# Improving an Antibody Against a Bacterial Receiver Protein, One Variant at a Time

The target is a response regulator receiver protein from the bacterium Dethiosulfovibrio, possibly one domain of a longer protein. Such proteins typically relay signals when a kinase phosphorylates them. The binder is an antibody Fv, one heavy and one light variable domain. Structures and binding outcomes here are all computed, not measured.

Target sequence: MTRVMVVDDDLSVCATLVAFLEDCGYEVYSFNSGESAYEWIRTNRVDVAVVDLRLPAMSGDRLILNMRELLPDLPCVIYTGSPDFDPGSQYVELENVPVFRKPLVDLTVLLDEIEALSQEVSSHGVDHGSGR

Starting antibody, heavy then light: VH: EVQLVESGGGLVQPGGSLRLSCAASGYTFKNYYINWVRQAPGKGLEWVGDIDYDGSTINYNQNFKDRFTISRDKSKNTAYLQMNSLRAEDTAVYYCARLGYDEETDEWTSYWGQGTLVTVSS VL: DIQMTQSPSSLSASVGDRVTITCRASESLNIFGIDSLNWFQQKPGKAPKLLIYSGSRLQSGVPSRFSGSGSGTDFTLTISSLQPEDFATYYCHQYDLLSVAFGQGTKVEIK

Modelled complex:
């Protein structure tokens, strides 16, 4: 079962995404801060992360970089209300991260991207190295 | 409440095999790893390995990877530690544990079984 | 593999003493300002109990006399005023998706 992480400090956005993705057959884990998401991913695997750019105390793009220290190939999507965000402008490592703008009239566009990204993870596998 | 119960320990001769079980109960099958940790009498804790909740990822302490196999049965909420070619130094209490950040309590937690004793002796 | 070294291996102290235990990791445990270092307490015949996680965060229900400090490779567990129930063995523990290790333990005996 594909595991999706959702990180967004807006409780209604999280509730909407969780309900939508669970109805589509995903196992969903949601967090309202970058810190709680990061503490959780230290010890848990996910297949795709959907990350709000604006989080309390840290930016979502910085969170993605740090999660990828633990899961180097973690597929990520930025879901943001910021109209002019370019993921590669601050961090070149993120230039290929898909960006979706809130609000989405049709959440199936986000679903299609999540499904495509999760199939990439399955074909490449995950290697945690020695000792883990 | 999360509960873990180990079983399957006992006396076994050197060279023998034993399978330990870790039965989990409560609302426990969220995305946590089940860990096996052992403790020889009077000694420290030694990590043996772990398994993802769906069995897709299994990691071993390299000292055990050629003799021990970790598996799980999701339908029974149970993880297993298969130990082969047992030696006297494998005598220990074997714990299973769930370690990690708990999104429901918003903090790191640990849940441990009470352990099961394995004695390897002639 | 990350090696975790605790010091001292054992100590004796009186009730009320301040006790410090150190743990050194062979590599930095810090990622994103967060250290993947935990402290456990274990009493004879019992499973370990989590005291401190992420280097310095106190687990709910743990008395405030316990504190964790340090970062990167060097960590300290402090018991500010030792109580009779603190007689136990203490372990540092590294745990994340990349590695898992325990220190060898520090036995605290009450004098």
């Amino acid at each position: 079962m594909t595991r999706v992480m959702v990180v967004d400090d807006d409780l209604s956005v999280c509730a909407t995404l969780v309900a939508f993705l669970e109805d589509c057959g995903y196992e969903v884990y949601s967090f309202n801060s970058g810190e709680s998401a990061y503490e959780w991913i230290r010890t848990n695997r996910v297949d795709v992360a959907v990350v709000d750019l604006r989080l309390p105390a840290m930016s979502g793009d910085r969170l993605i970089l740090n999660m990828r220290e633990l899961l180097p190939d973690l597929p990520c999507v930025i879901y943001t209300g910021s109209p002019d965000f370019d993921p590669g402008s601050q961090y070149v490592e993120l230039e290929n991260v898909p960006v979706f703008r809130k609000p989405l009239v049709d959440l199936t566009v986000l679903l299609d991207e999540i499904e495509a990204l999760s199939q990439e993870v399955s074909s490449h596998g995950v290697d945690h190295g020695s000792g883990r | 409440e999360v509960q873990l119960v180990e079983s399957g320990g006992g006396l076994v001769q050197p060279g023998g095999s034993l399978r330990l079980s870790c039965a989990a109960s409560g609302y426990t099958f969220k995305n946590y790893y089940i860990n096996w940790v052992r403790q020889a009498p009077g000694k420290g804790l030694e990590w043996v390995g772990d398994i993802d909740y769906d069995g897709s990822t299994i990691n071993y302490n390299q000292n055990f990877k050629d003799r021990f196999t970790i598996s799980r049965d999701k339908s029974k909420n149970t993880a297993y530690l298969q130990m082969n070619s047992l030696r006297a130094e494998d005598t220990a209490v074997y714990y299973c544990a769930r370690l990690g950040y708990d999104e429901e309590t918003d903090e790191w937690t640990s849940y441990w079984g009470q352990g099961t004793l394995v004695t390897v002796s002639s | 593999d990350i090696q975790m070294t605790q010091s001292p291996s054992s100590l004796s102290a009186s009730v009320g003493d301040r006790v410090t235990i150190t743990c050194r990791a062979s590599e930095s445990l810090n990622i994103f300002g967060i250290d993947s270092l935990n402290w456990f307490q274990q009493k004879p015949g019992k499973a370990p109990k989590l005291l401190i996680y992420s280097g310095s965060r106190l687990q709910s229900g743990v008395p405030s006399r316990f504190s964790g400090s340090g970062s990167g490779t060097d960590f300290t567990l402090t018991i500010s005023s030792l109580q009779p129930e603190d007689f136990a063995t203490y372990y540092c523990h590294q745990y994340d998706l990349l590695s898992v290790a325990f220190g060898q333990g520090t036995k605290v005996e009450i004098k």

Numbering runs sequentially along each chain. The site combines positive charge (Arg3, Arg42, Arg45, Arg62, Arg132), aromatic surface (Tyr29, Phe31, Tyr38, Trp40) and a greasy patch around Leu63 and Leu70. Arg132 ends the target's flexible tail. In the starting model, the heavy chain covers Arg3, Trp40 and Arg45, the light chain covers Tyr38 and Leu70, and both reach Thr43 and Arg132.

## 1. Heavy N31V

Heavy Asn31, in CDR-H1, is a polar hub. Its side chain hydrogen-bonds to target Arg3 and to the backbone of Arg45, its own backbone bonds to Tyr29, and it packs against Arg3, Tyr29, Trp40 and Asn44. The change puts valine there.

Of the two, the current lead is the predicted better binder. The model gives no reliable placement for the variant. Valine cannot hydrogen-bond through its side chain, which probably costs the polar links.

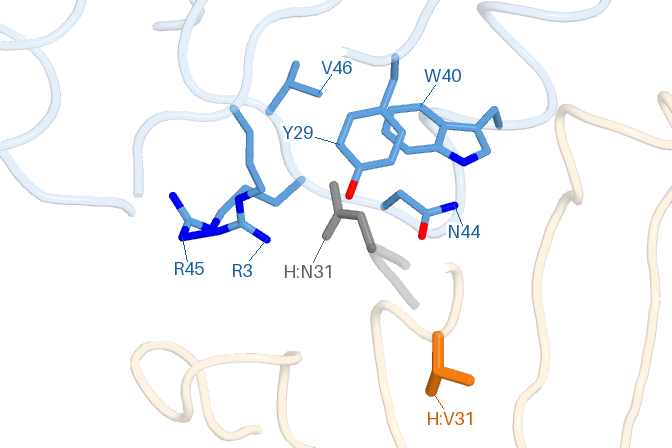
Heavy N31V near target Arg3, Tyr29, Trp40, Asn44, Arg45 and Val46, with the old side chain gray, the new one orange and the target blue, laid onto the earlier pose. These views use one predicted model apiece and draw its polar contacts as dashes; the discussion ignores those that don't recur across predictions.

## 2. Heavy G100S/heavy Y101R/light D96P

Two changes fall in CDR-H3. Heavy Gly100 only grazes target Thr43, while heavy Tyr101 packs on Ser36, Glu39 and Trp40. The third is in CDR-L3, where light Asp96 packs on Arg42 and Leu70 and its backbone bonds to Arg132.

The variant's predicted affinity for the target is lower than the current lead's. Its pose is too uncertain to read new contacts. Losing the aromatic ring beside Trp40 may contribute, but the three changes cannot be separated.

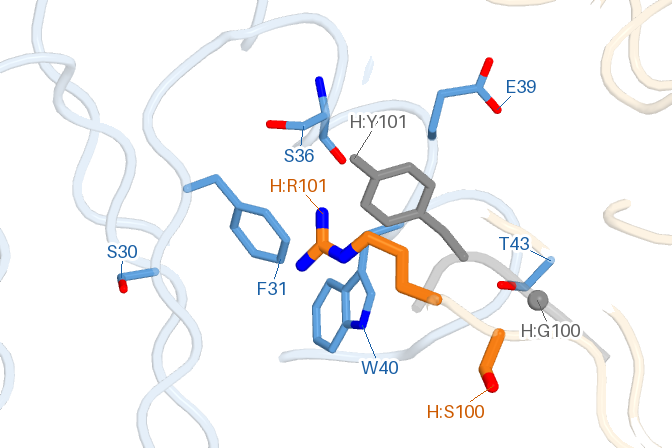
Heavy Y101R and G100S near target Ser30, Phe31, Ser36, Glu39, Trp40 and Thr43, laid onto the earlier pose.

## 3. Heavy D52L/light S99E

Heavy Asp52, in CDR-H2, forms salt bridges with target Arg3 and Arg45. Light Ser99, in CDR-L3, sits loosely beside Gly131 and Arg132. The variant swaps in leucine and glutamate, respectively.

It shows reduced predicted binding to the target. No trustworthy pose emerges. Leucine has no charge to offer two arginines, a likely cost, though the share due to light S99E is unknown.

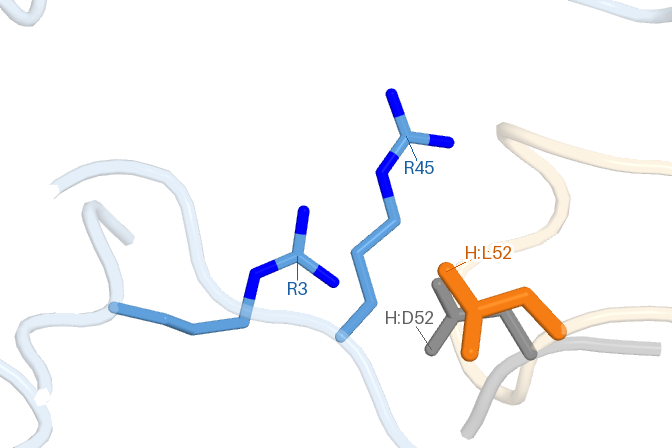
Heavy D52L near target Arg3 and Arg45.

## 4. Heavy N59Y/heavy Y101N/light F32L

Heavy Asn59, in CDR-H2, packs on target Arg132. Heavy Tyr101 again covers Ser36, Glu39 and Trp40. Light Phe32, in CDR-L1, lies over Tyr38, Met58, Arg62, Leu63 and Asn66.

With these changes, the complex is predicted to be weaker than the current lead's. The variant's contacts cannot be assigned with confidence. Asparagine lacks the ring that tyrosine sets against Trp40, a plausible factor among three.

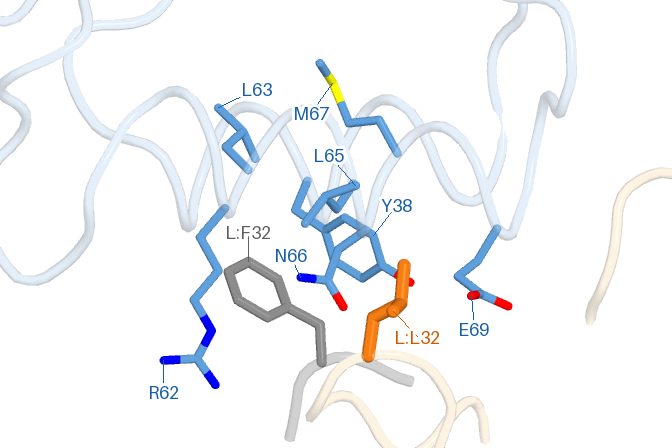
Light F32L near target Tyr38, Arg62, Leu63, Leu65, Asn66, Met67 and Glu69, laid onto the earlier pose.

## 5. Heavy W108L/light R57S

Heavy Trp108, in CDR-H3, packs on target Thr43. Light Arg57, in CDR-L2, lies only loosely near Glu39. Leucine and serine replace them.

Relative to the current lead, the variant is predicted to improve binding, and it becomes the new lead. Leu108 now just skims Thr43, and Ser57 has no steady contact. Elsewhere, the backbone of heavy Tyr101 gains a bond to Trp40 and light Ile34 packs on Arg42, while heavy Tyr33 leaves Thr43 and light Ser54 loses its bond to Glu39. These mixed shifts do not clearly explain the gain.

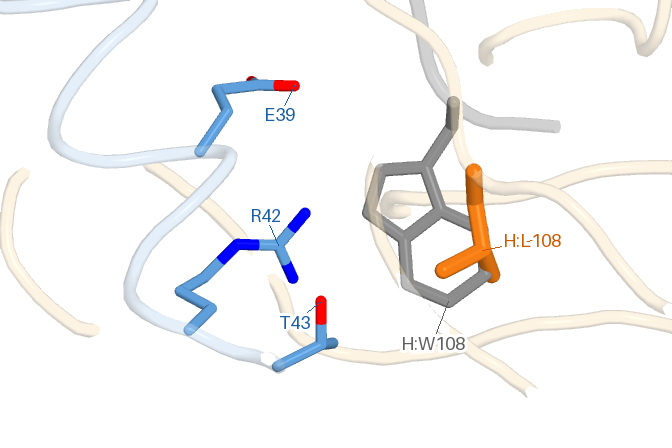
Heavy W108L near target Glu39, Arg42 and Thr43.

## 6. Light Y95F

Light Tyr95, in CDR-L3, packs on target Thr43 and Arg132. Phenylalanine keeps the ring but drops the hydroxyl.

Between the two, the current lead is predicted to be the better binder, by a wide margin. The variant has no dependable pose. The hydroxyl is the only thing removed, so it presumably matters, although the lead's contacts show no bond that accounts for it.

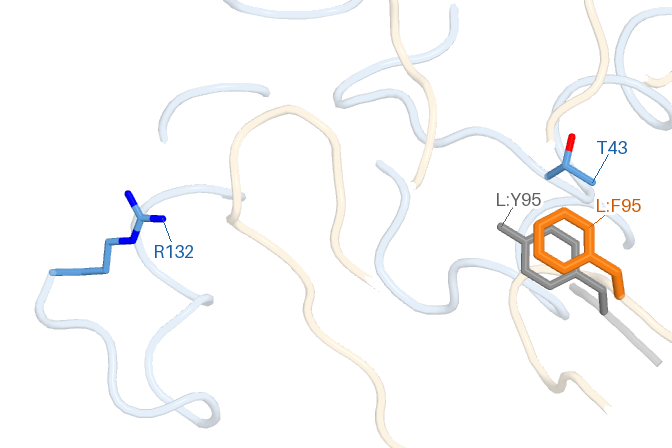
Light Y95F near target Thr43 and Arg132.

## 7. Heavy N31W/heavy N59V/light L98V

Heavy Asn31 bonds through its side chain to target Arg3 and the backbone of Arg45, and packs on Tyr29 and Trp40. Heavy Asn59 packs on Arg132, and light Leu98, in CDR-L3, on Leu70.

The variant's predicted affinity is far lower than the current lead's. Where its side chains settle is unclear. Replacing the small, polar Asn31 with a bulky ring may disturb its bonds, but the blame could be shared.

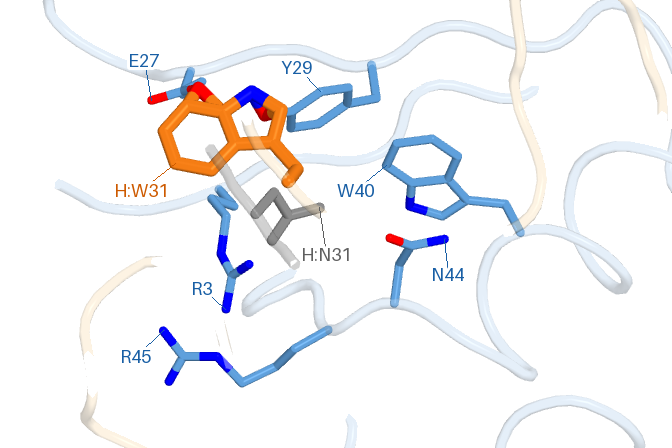
Heavy N31W near target Arg3, Glu27, Tyr29, Trp40, Asn44 and Arg45.

## 8. Heavy D50N

Heavy Asp50, in CDR-H2, makes a salt bridge with target Arg132. Asparagine is nearly the same size but neutral.

This variant shows reduced predicted binding to the target. Its pose is not well resolved. As size hardly changes, the lost negative charge opposite Arg132 is the likely reason.

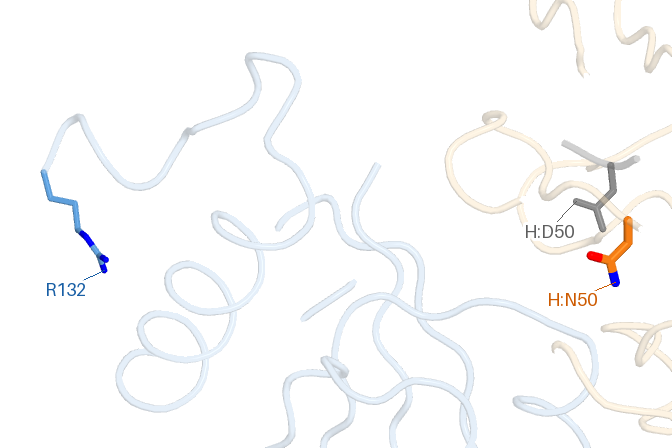
Heavy D50N near target Arg132.

## 9. Heavy D52E/heavy Y53R/light F32L

Heavy Asp52 holds target Arg3 and Arg45 by salt bridges, and its CDR-H2 neighbor Tyr53 grazes Arg3. Light Phe32 packs on Tyr38, Met58 and Asn66.

With all three changes, the complex is predicted to be tighter, and this variant becomes the lead. Glu52 keeps the Arg3 salt bridge and packs on Arg45. Arg53 sits near the like-charged Arg3 but forms a salt bridge with Glu27, and Leu32 also reaches Arg62. In exchange, heavy Glu103 stops packing on Phe31 and Trp40, and light Ser54 loses its bond to Arg42. The new Glu27 pairing may help, but no single change can be credited.

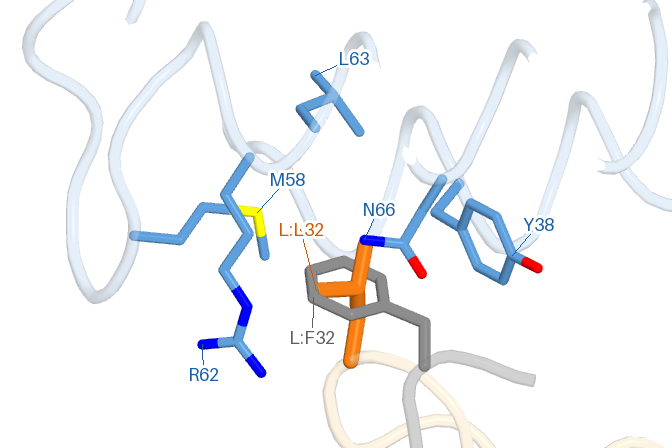
Light F32L near target Tyr38, Met58, Arg62, Leu63 and Asn66.

## 10. Heavy Y101G

Heavy Tyr101 packs on target Glu39 and Trp40, hydrogen-bonds to Glu39 through its side chain, and bonds through its backbone to Trp40 and Thr43. Glycine removes the side chain entirely.

Relative to the current lead, the variant is predicted to reduce binding greatly. The model finds no settled pose. Losing the ring beside Trp40 is the probable reason.

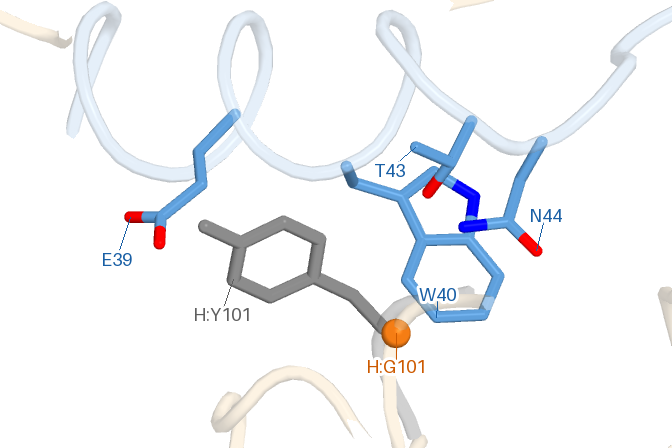
Heavy Y101G near target Glu39, Trp40, Thr43 and Asn44.

## 11. Heavy R53S/heavy G100N/light L32F

Heavy Arg53 pairs with target Glu27 while packing on Arg3. Heavy Gly100 brushes Thr43. Light Leu32 packs on Tyr38, Met58, Arg62 and Asn66, and here returns to phenylalanine.

The current lead is the predicted better binder of the two, by far. The variant's arrangement stays unresolved. Serine cannot form the salt bridge with Glu27, one possible cause among three changes.

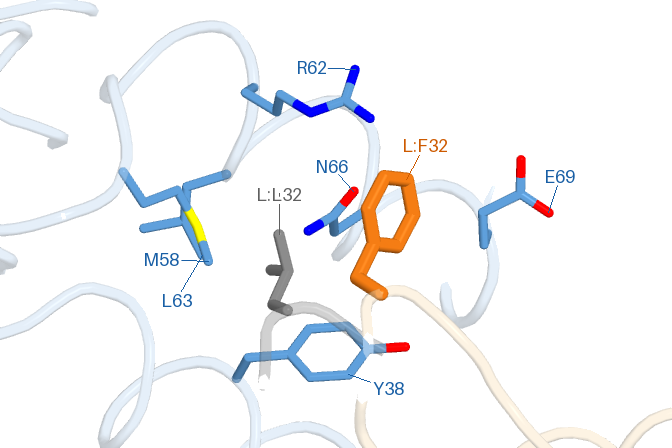
Light L32F near target Tyr38, Met58, Arg62, Leu63, Asn66 and Glu69.

## 12. Heavy Y101N/light L29W

Heavy Tyr101 has the same contacts with target Glu39, Trp40 and Thr43 as in the lead before. Light Leu29, in CDR-L1, bonds through its backbone to Arg42.

The variant's affinity is predicted to be much lower than the current lead's. Its contacts cannot be read reliably. Asparagine again lacks tyrosine's ring, though light L29W may also contribute.

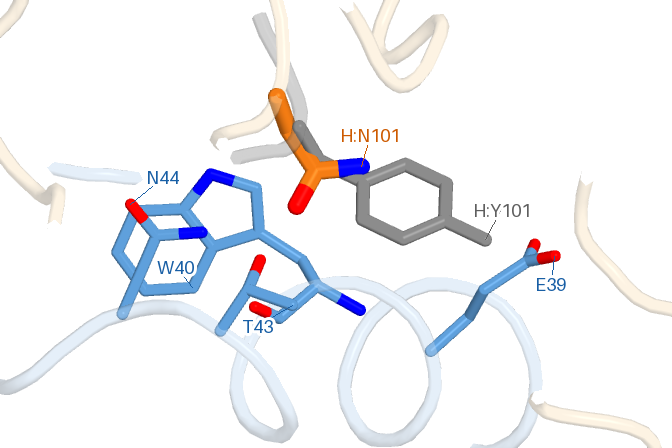
Heavy Y101N near target Glu39, Trp40, Thr43 and Asn44, laid onto the earlier pose.

## 13. Heavy G55I/light L97Y/light L98Y

Heavy Gly55, in CDR-H2, has no steady target contact. Light Leu97 pairs backbone to backbone with target Arg42 and packs on Arg42, Thr43, Leu70 and Leu71. Light Leu98 packs on Leu70.

This variant shows strongly reduced predicted binding. No firm pose is available. Two larger, more polar side chains may suit the leucine patch poorly, but heavy G55I is also present.

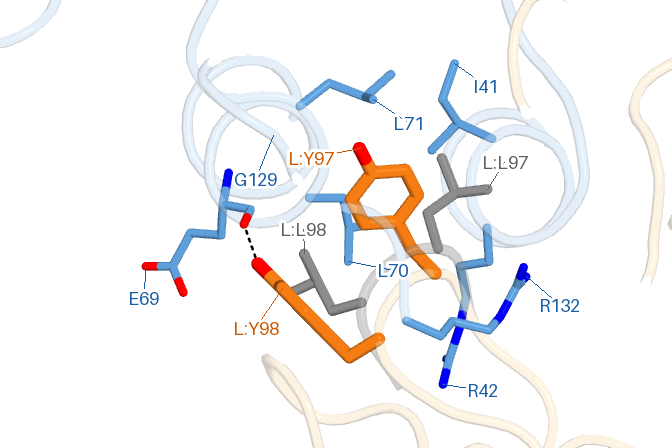
Light L97Y and L98Y near target Ile41, Arg42, Glu69, Leu70, Leu71, Gly129 and Arg132.

## 14. Light L97I

Light Leu97 keeps the contacts just described. Isoleucine has the same size and greasiness, but a different branching.

With this change, the complex is predicted to be far weaker. Yet Ile97 retains every listed contact and adds a backbone bond to target Arg132. Elsewhere, heavy Lys30 leaves Tyr29, heavy Tyr60 loses its backbone pairing with Arg132, and light Ile31 leaves Asn66. These modest losses do not fully explain so large a drop.

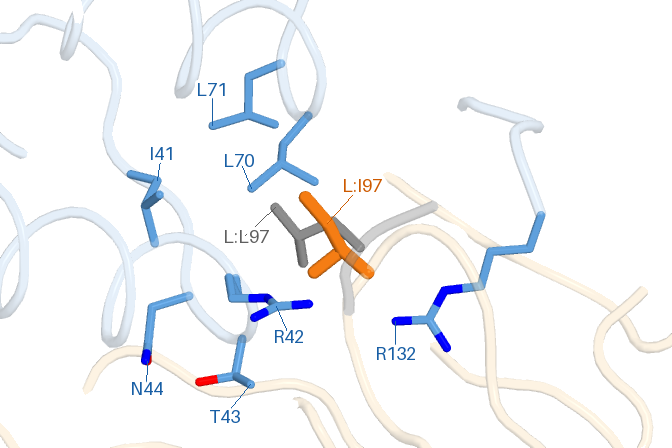
Light L97I near target Ile41, Arg42, Thr43, Asn44, Leu70, Leu71 and Arg132.

## 15. Heavy G100R

Heavy Gly100 has no side chain and merely brushes target Thr43. Arginine adds a long, positively charged one.

Relative to the current lead, the variant is predicted to improve binding, and it takes over as lead. Arg100 lies loosely near Tyr29, Trp40, Thr43 and Asn44. Heavy Asn31 shifts too: it packs on Arg3 and gains backbone bonds to Tyr29 and Asn44, but gives up packing on Tyr29 and Trp40 and its side-chain bond to the backbone of Arg45. The longer reach of arginine may help, though its contacts are light.

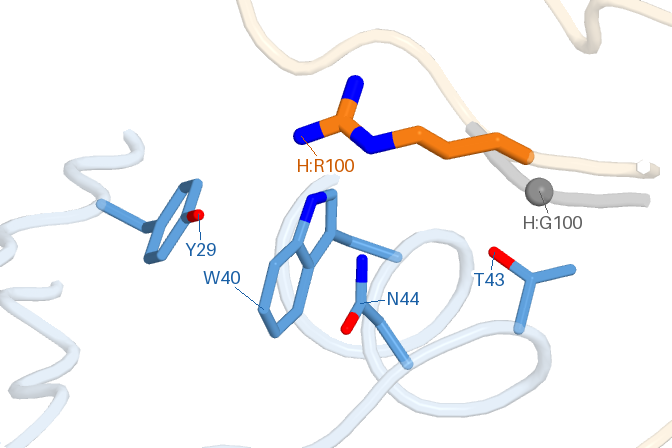
Heavy G100R near target Tyr29, Trp40, Thr43 and Asn44.

## 16. Heavy D106E/light D96R

Heavy Asp106, in CDR-H3, lies loosely by target Ser36. Light Asp96 packs on Arg42 and Leu70, and its backbone bonds to Arg132.

The current lead is predicted to be the much better binder. Glu106 stays where Asp106 was, whereas Arg96 only skims Tyr38, Arg42 and Leu70 and loses the Arg132 bond. Placing positive charge beside Arg42 is a likely penalty, though the changes came together.

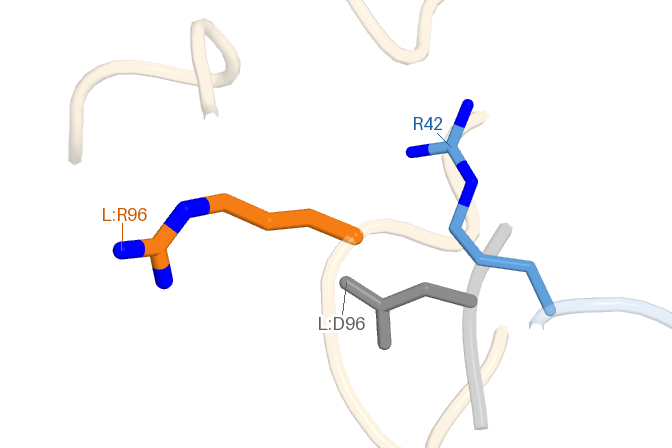
Light D96R near target Arg42, with the old binder laid onto the new pose.

## 17. Heavy N31W

Heavy Asn31 now packs on target Arg3 and Asn44, hydrogen-bonds to Asn44 through its side chain, and bonds through its backbone to Glu27, Tyr29 and Asn44. Tryptophan replaces it, alone this time.

The variant's predicted affinity is far lower than the current lead's. Trp31 keeps only the packing on Arg3. Heavy Arg100 and Tyr101 pick up bonds to Asn44, but heavy Arg53 loses its salt bridge with Glu27 and light Asp96 its backbone bond to Arg132. The bulky ring probably cannot replace asparagine's compact polar contacts.

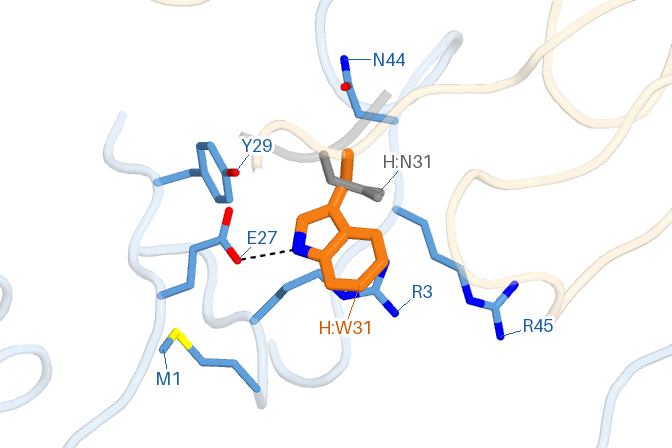
Heavy N31W near target Met1, Arg3, Glu27, Tyr29, Asn44 and Arg45.

## The final design

The best design overall is the heavy G100R variant, which also carries heavy W108L, D52E and Y53R and light R57S and F32L. It is predicted to bind far better than the starting antibody.

Final antibody, heavy then light: VH: EVQLVESGGGLVQPGGSLRLSCAASGYTFKNYYINWVRQAPGKGLEWVGDIERDGSTINYNQNFKDRFTISRDKSKNTAYLQMNSLRAEDTAVYYCARLRYDEETDELTSYWGQGTLVTVSS VL: DIQMTQSPSSLSASVGDRVTITCRASESLNILGIDSLNWFQQKPGKAPKLLIYSGSSLQSGVPSRFSGSGSGTDFTLTISSLQPEDFATYYCHQYDLLSVAFGQGTKVEIK

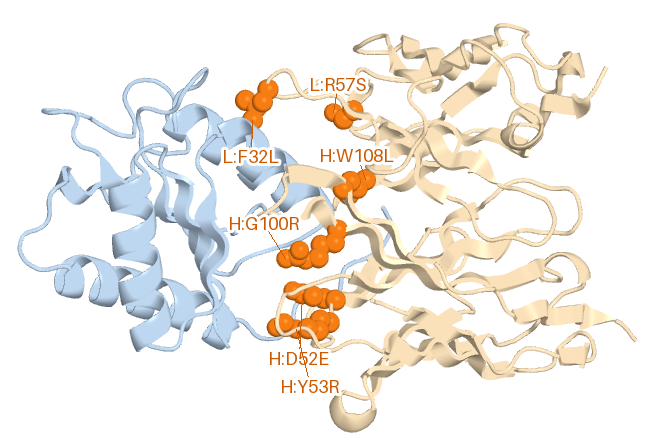
The whole final complex, target pale blue and binder pale orange, with side chains that differ from the start as orange spheres.

## What this target wants from a binder

The predictions favor negative charge opposite the target's arginines. Heavy Asp50 facing Arg132 has the clearest support, since neutralizing it alone hurts. An acid at heavy 52, facing Arg3 and Arg45, and aspartate at light 96, near Arg42, fit the same pattern, but were tested only in combinations.

They also favor keeping heavy Asn31, small and polar, because valine and tryptophan each fail alone. Heavy Tyr101 should stay aromatic beside Trp40: glycine fails alone, and arginine and asparagine fail in company. Light Tyr95 should keep its hydroxyl, and light Leu97 should remain leucine, even though the contacts explain neither preference well. Light Leu98 and heavy Asn59 are best left alone, on weaker evidence from grouped changes.

Arginine at heavy 100 is favored by itself. Arginine at heavy 53, which can pair with Glu27, is favored only as part of a group, as are leucine at heavy 108 and serine at light 57. Light 32 remains open, since leucine appears in both a weaker and a stronger group. Above all, avoid removing acids that face arginines, adding positive charge near Arg42, or putting bulk at heavy 31.